User: What is the target?

Expert: It is a VRR-NUC domain-containing protein from Gemmata massiliana, possibly just one domain of it.

User: The binder is a nanobody, and these are the sequences.

Target: MGMKIPRNVADDCLRLAGIDPLEGASESEFQAQLVREAKRLGWECYHTHDSRRSEAGFPDLVLIRGPVLIVAELKVKRNKPTAAQVKWLELFAGAGARAFHWRPENWAEIVEQLRAA

Starting binder: QVQLQESGGGLVQAGGSLRLSCAASGRTLGIIAMGWFRKAPGKEREFVAAIDLNVGTTYYADSVKGRFAFSRDNAKNTVYLQMNSLKPEDTAVYYCVALRVDFGDLSRAENYSYWGQGTQVTVSS

Here is the predicted structure of the unmutated complex.
Amino acid sequence: MGMKIPRNVADDCLRLAGIDPLEGASESEFQAQLVREAKRLGWECYHTHDSRRSEAGFPDLVLIRGPVLIVAELKVKRNKPTAAQVKWLELFAGAGARAFHWRPENWAEIVEQLRAA
Amino acid sequence: QVQLQESGGGLVQAGGSLRLSCAASGRTLGIIAMGWFRKAPGKEREFVAAIDLNVGTTYYADSVKGRFAFSRDNAKNTVYLQMNSLKPEDTAVYYCVALRVDFGDLSRAENYSYWGQGTQVTVSS
Repeated sequence: MGMKIPRNVADDCLRLAGIDPLEGASESEFQAQLVREAKRLGWECYHTHDSRRSEAGFPDLVLIRGPVLIVAELKVKRNKPTAAQVKWLELFAGAGARAFHWRPENWAEIVEQLRAA
Repeated sequence: QVQLQESGGGLVQAGGSLRLSCAASGRTLGIIAMGWFRKAPGKEREFVAAIDLNVGTTYYADSVKGRFAFSRDNAKNTVYLQMNSLKPEDTAVYYCVALRVDFGDLSRAENYSYWGQGTQVTVSS
């Protein structure tokens, strides 16, 4: 098809056809898709850029909408969170954030959490 | 640092009902899910039900669907499990569980950091 289709419409068409546009995605591609959806749903988004300037294990993503704070560690493939990453997620959870370890296969849950706030 | 206090267990005849309660106390800020597991003699620990406290979505083991229902009282940091149409096979120690970090599957016992002491439910014929 040579017609111009907005990117998010094309992604929806692939999902309706049973094609997961996040299959095989890099962590940065997963992050970008998540941030795009979060912004569409009204979230302010911040992601960490330089680990040398951050504490080891600080979460990849911080999302805020109204009184709700989400922090998430993003992983692709079989990567597991490090002990430092788990520690940070627990600290944020204890401070009242909603803390997640998310993978591309969690996409339906991610959207549900972003909408429910 | 989270304590889970269960109540509502006991002896009931088959076909009867019980309501389990679980009150969370201590450092409860940031708990995002609560649930129930059960352990019967000679059997492995079994997932019963869970609730995502942020979204309100409930999850049930197939063996209890249609008979058990969650509800909650946000003012008391308490969840309830209404257990109807009880069968002798439901006899077990029921454990309340909670977690702060969601690793993607609320039916897995290893994902829960906080466990209650357990409450006995006995269903007689």

Where is the site?

Expert: It centres on the target's R98 to W102 strand, with helical residues such as L89, E90, E112 and Q113 nearby. Numbering is sequential along each chain, with no antibody scheme. Every structure and binding change here is a computed prediction, unconfirmed by measurement.

User: The first step pairs V101->Y with D102->L in the binder's CDR3. V101 rests against target L89, E90 and A99; D102 touches target F100 and makes backbone hydrogen bonds with A99 and H101. Would this make the binder better?

Expert: Probably not; it looks far worse, with no reliable bound structure. Tyrosine may be too bulky, but either substitution could be responsible.

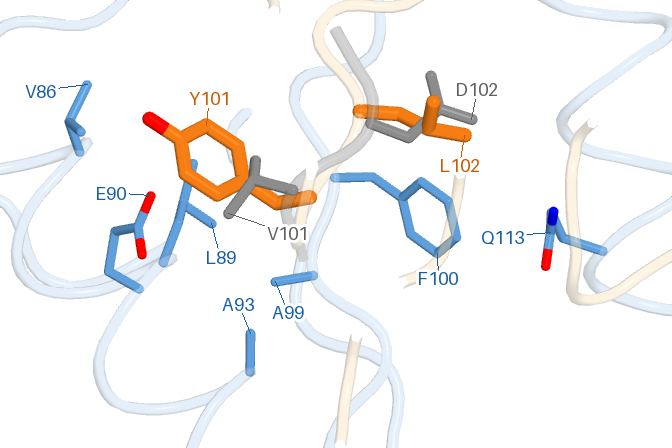
V101->Y and D102->L near target L89, E90, A99 and F100, with old side chains gray, new ones orange and target residues blue. Only one of the repeated predictions is pictured each time, with dashes for its possible hydrogen bonds; the text follows the consensus of the predictions, so the two can differ.

User: After V101->R, at that same contact with target L89, E90 and A99, does the binder attach better?

Expert: No, it is predicted to attach far less well, and cannot be placed confidently. Despite the target's acidic E90, a long, charged side chain probably fits this largely nonpolar spot badly.

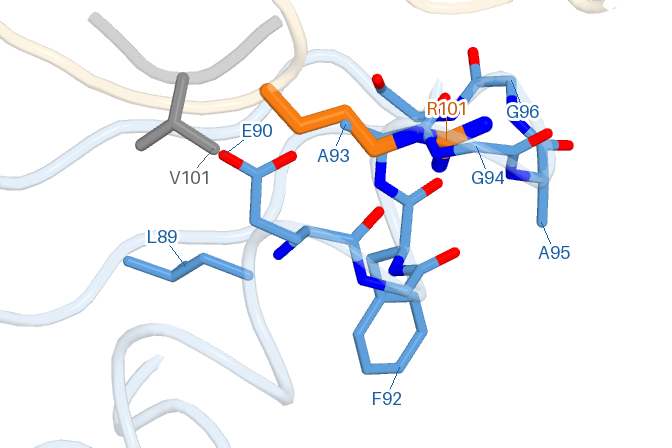
V101->R laid onto the earlier design's pose, near target L89, E90 and A93.

User: Is V101->Y alone, replacing the valine against target L89, E90 and A99, better, worse or the same as the running best?

Expert: Far worse in the prediction, again without a dependable complex. Tyrosine alone suffices for the loss, suggesting limited room and leaving the effect of D102->L unknown.

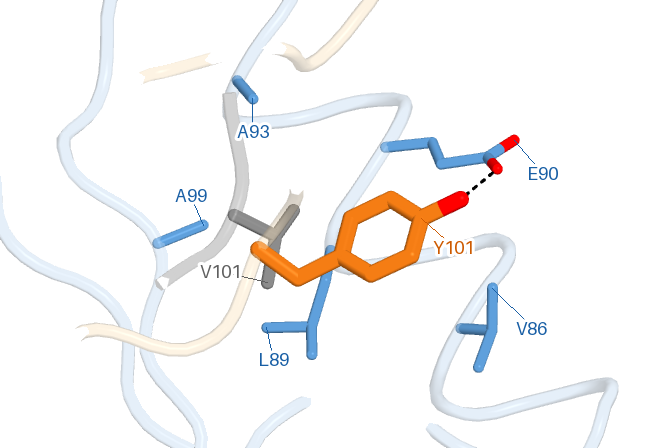
V101->Y beside target L89, E90 and A99.

User: In CDR2, binder D52 hydrogen-bonds to target Q113, and binder N54 touches and hydrogen-bonds to target R98. Say what D52->L with N54->I does to the interaction.

Expert: It is predicted to loosen it greatly, leaving the binding position uncertain. Neither new side chain can hydrogen-bond, a plausible cause, though their effects cannot be separated.

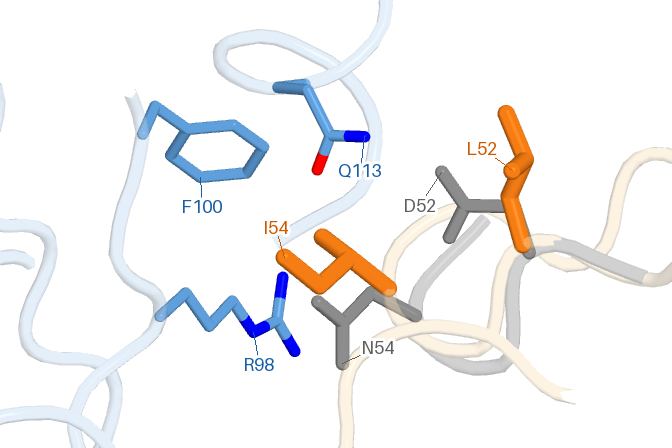
D52->L and N54->I laid onto the earlier design's pose, near target R98, F100 and Q113.

User: Binder Y59, in CDR2, only grazes target E112. Does Y59->N compromise recognition?

Expert: No, predicted recognition is about the same. Asparagine makes no lasting contact, and binder V55's contact with target A116 and binder T57's hydrogen bond to target E112 drop out, apparently at little cost. The starting design remains the running best.

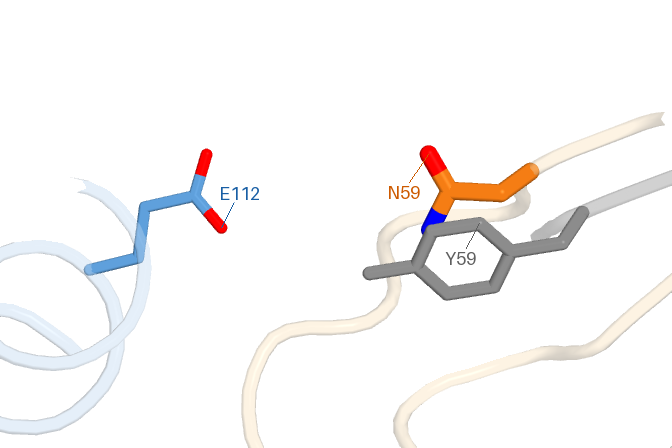
Y59->N near target E112.

User: Binder L29, in CDR1, lies against target A95 and G96, and binder V55, in CDR2, against target E112, Q113 and A116. Would L29->I with V55->K make the binder better?

Expert: Probably not; it looks worse, with no convincing bound arrangement. Lysine brings length and charge to a compact contact, and isoleucine changes the branching; either could matter.

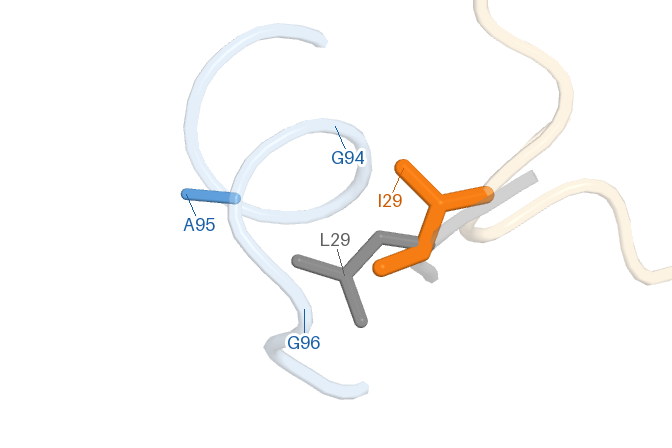
L29->I beside target G94, A95 and G96.

User: After V55->N, replacing that valine against target E112, Q113 and A116, does the binder attach better?

Expert: No, modelled attachment is far weaker, and no clear complex emerges. Asparagine is similar in size but polar, so this position probably needs nonpolar contact with the target's alanine and neighbouring side-chain carbons.

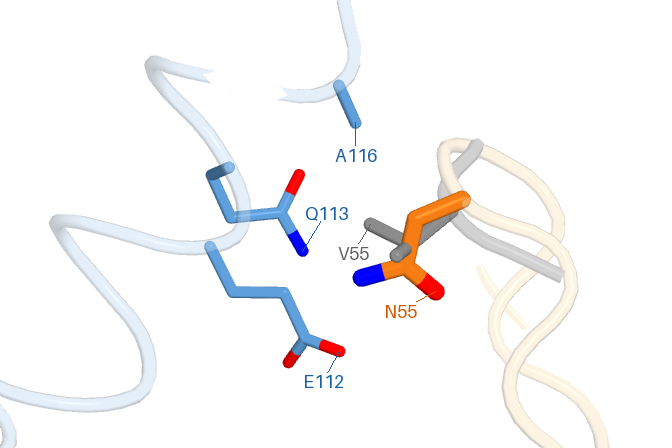
V55->N laid onto the earlier design's pose, near target E112, Q113 and A116.

User: Binder L29 touches target A95 and G96, and binder V101 touches target L89, E90 and A99. Is L29->V with V101->I better, worse or the same?

Expert: Better, as predicted, and both substitutions enter the running best. Binder V29 now touches target G94, while I101 keeps valine's partners. Binder F103 loses target V86, and binder D52 comes near the like-charged target E109. Isoleucine's extra carbon may fill the space more snugly, but neither substitution can take the credit alone.

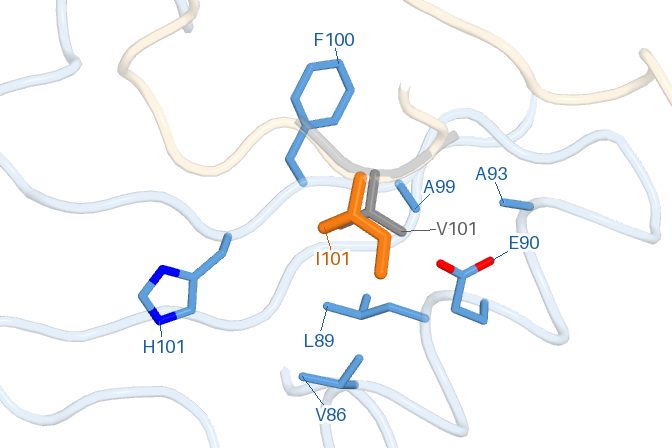
V101->I among target V86, L89, E90 and A99.

User: In this running best, binder N54 leans on target R98. Say what N54->S does to the interaction.

Expert: It loosens the predicted interaction. Serine still touches target R98 and adds a hydrogen bond to Q113, so the contacts do not explain the decline.

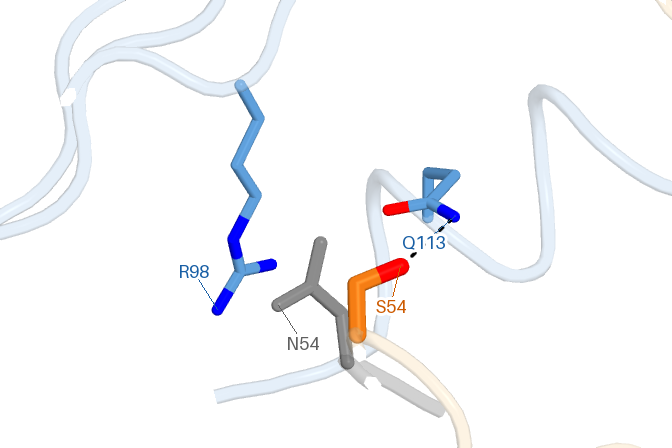
N54->S near target R98 and Q113.

User: Binder G30, in CDR1, just brushes target A93 and A97. Does G30->L compromise recognition?

Expert: Yes, severely in the prediction, with no trustworthy placement. There may be no room for leucine, or the loop may need a backbone shape that glycine allows.

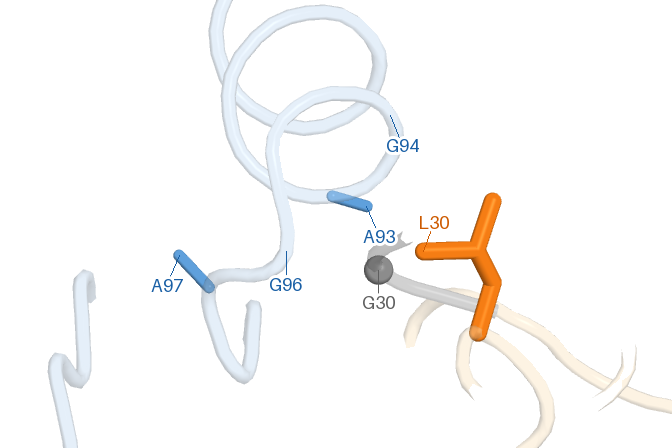
G30->L near target A93, G94, G96 and A97.

User: Binder D52 hydrogen-bonds to target Q113 and sits near the like-charged E109. Would D52->E make the binder better?

Expert: Probably not; it looks worse. Glutamate holds no consistent contact, and the binder shifts. Its R100 gains target G94 and its I101 gains target V86 and F100, but its I32 and N54 lose target R98, and its V55 loses target E112. Aspartate's shorter reach seems to suit the hydrogen bond.

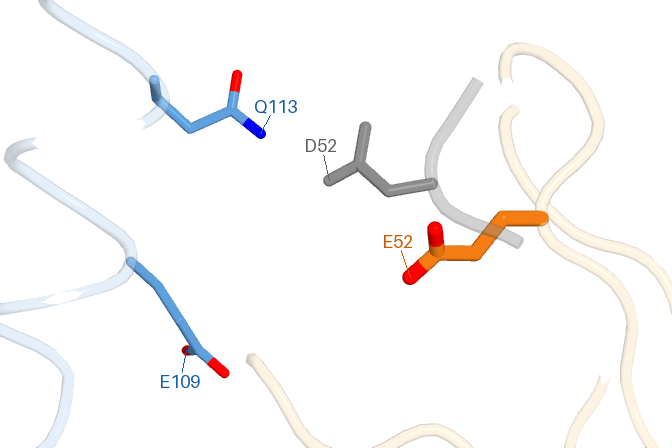
D52->E near target E109 and Q113.

User: Binder I32, in CDR1, nestles against target R98 and F100. After I32->D, does the binder attach better?

Expert: No, it is expected to attach far less well, with no settled binding position. Burying a charge against the target's phenylalanine probably costs more than pairing with its arginine could return.

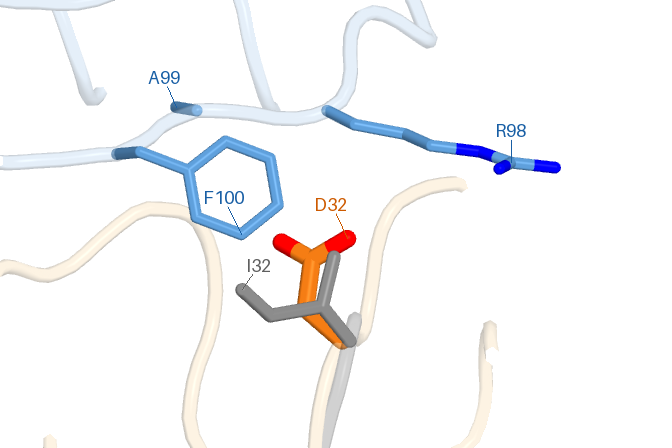
I32->D laid onto the earlier design's pose, near target R98, A99 and F100.

User: Binder R27, in CDR1, hydrogen-bonds to the backbone of target G94, and binder F103, in CDR3, touches target P81 and H101. Is R27->Y with F103->V better, worse or the same?

Expert: Far worse in the model, which yields no credible complex. Losing arginine's hydrogen bond, phenylalanine's broad ring, or both could account for it.

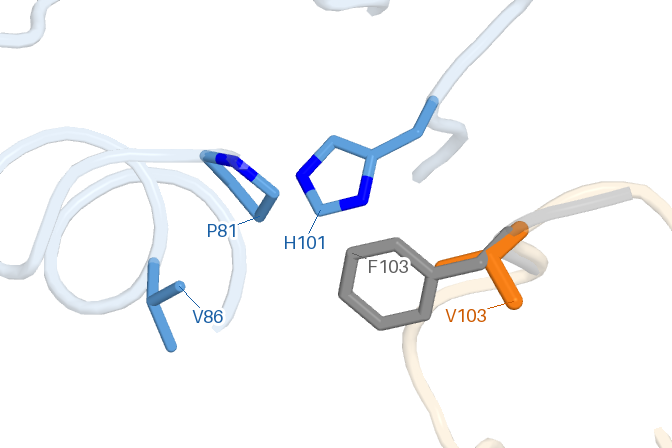
F103->V near target P81, V86 and H101.

User: Binder D102 pairs its backbone with target A99 and H101, touches F100 and lies near the like-charged E109. Say what D102->N does to the interaction.

Expert: Nothing notable; the predicted interaction holds, and the running best stays. Asparagine keeps the backbone bonds and target F100 contact, and hydrogen-bonds to E109. Relieving the repulsion is apparently not enough.

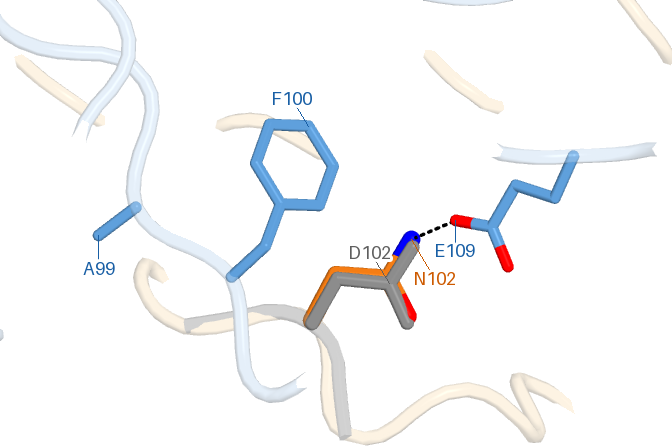
D102->N beside target A99, F100 and E109.

User: Does D102->W, replacing the same aspartate beside target F100 and E109, compromise recognition?

Expert: No, predicted recognition improves greatly, making this the running best. The backbone bonds persist, and the tryptophan lies against target F100, N106, E109 and the target's own W102. Binder D52 also no longer sits close to target E109. Since asparagine removes the charge without benefit, the gain probably comes from the large ring covering more surface.

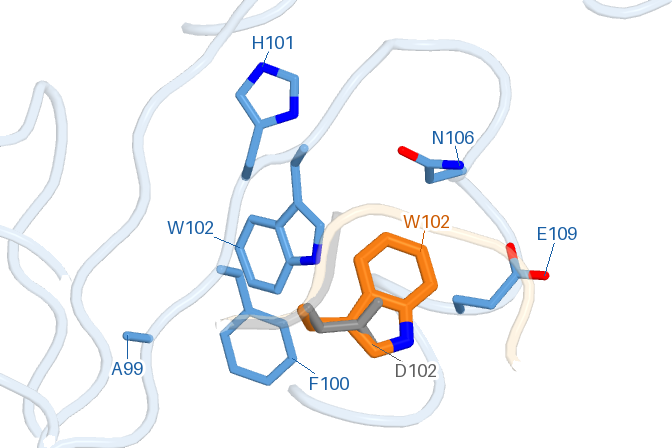
D102->W among target F100, W102, N106 and E109.

User: Binder I101 sits against target L89, E90 and A99. Would I101->L make the binder better?

Expert: Probably not; it looks far worse, and the bound structure becomes uncertain. Leucine matches isoleucine in size, so shape seems decisive. Valine and isoleucine both branch at the beta carbon, next to the backbone, which may suit the space and the strand-like pairing beside it.

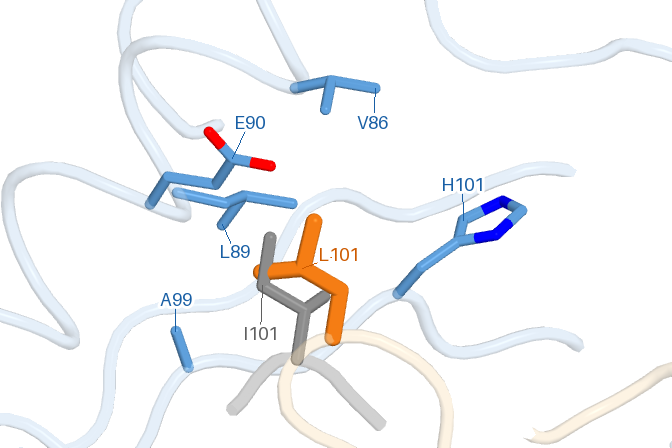
I101->L near target V86, L89, E90 and A99.

User: Binder V55 touches target E112, Q113 and A116, and binder I101 touches target L89, E90 and A99. After V55->N with I101->H, does the binder attach better?

Expert: No, computed attachment is far weaker, with no reliable placement. V55->N is already damaging alone in the starting design, so histidine's share is unknown.

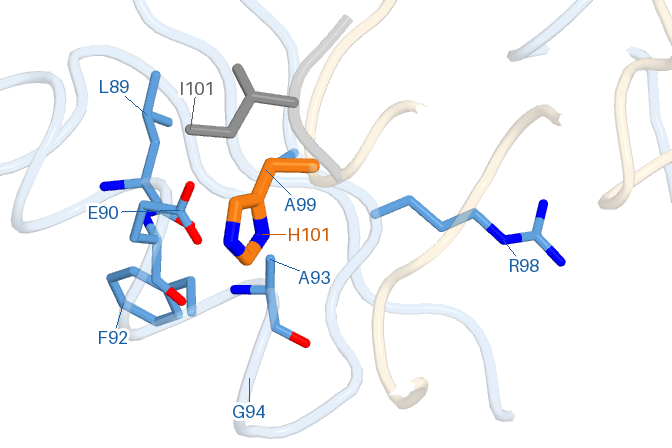
I101->H laid onto the earlier design's pose, near target L89, E90, A93 and A99.

User: Which design is best overall?

Expert: The one carrying L29->V, V101->I and D102->W. It is predicted to bind far better than the start, with moderate confidence in its interface.

Final binder: QVQLQESGGGLVQAGGSLRLSCAASGRTVGIIAMGWFRKAPGKEREFVAAIDLNVGTTYYADSVKGRFAFSRDNAKNTVYLQMNSLKPEDTAVYYCVALRIWFGDLSRAENYSYWGQGTQVTVSS

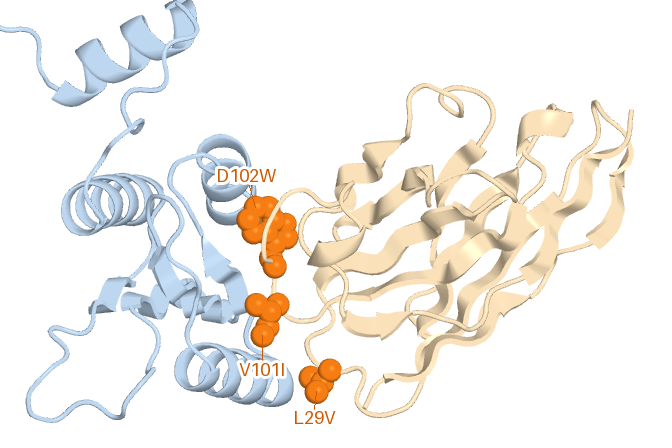
The whole final complex, target pale blue and binder pale orange, with side chains that differ from the start as orange spheres.

User: What does this target want from a binder?

Expert: The predictions favor a CDR3 that pairs its backbone with target A99 and H101. Binder position 101 suits a compact, beta-branched nonpolar residue against target L89, E90 and A99; tyrosine, arginine and even leucine fare badly. Position 102 does best with a large aromatic, tryptophan, over target F100, W102, N106 and E109.

Around that core, they favor nonpolar binder residues: I32 against target R98 and F100, and V55 against target E112, Q113 and A116. Short polar ones complete the interface, with binder D52 reaching target Q113 and binder N54 reaching target R98. The binder's V29, R27 and F103 are reasonable to keep, though none is varied alone, while Y59 appears replaceable.

The predictions argue against bulk at binder position 30, a longer acid at 52, serine at 54, and trading nonpolar contacts at 32, 55 or 101 for polar or charged ones, even when an opposite charge lies nearby.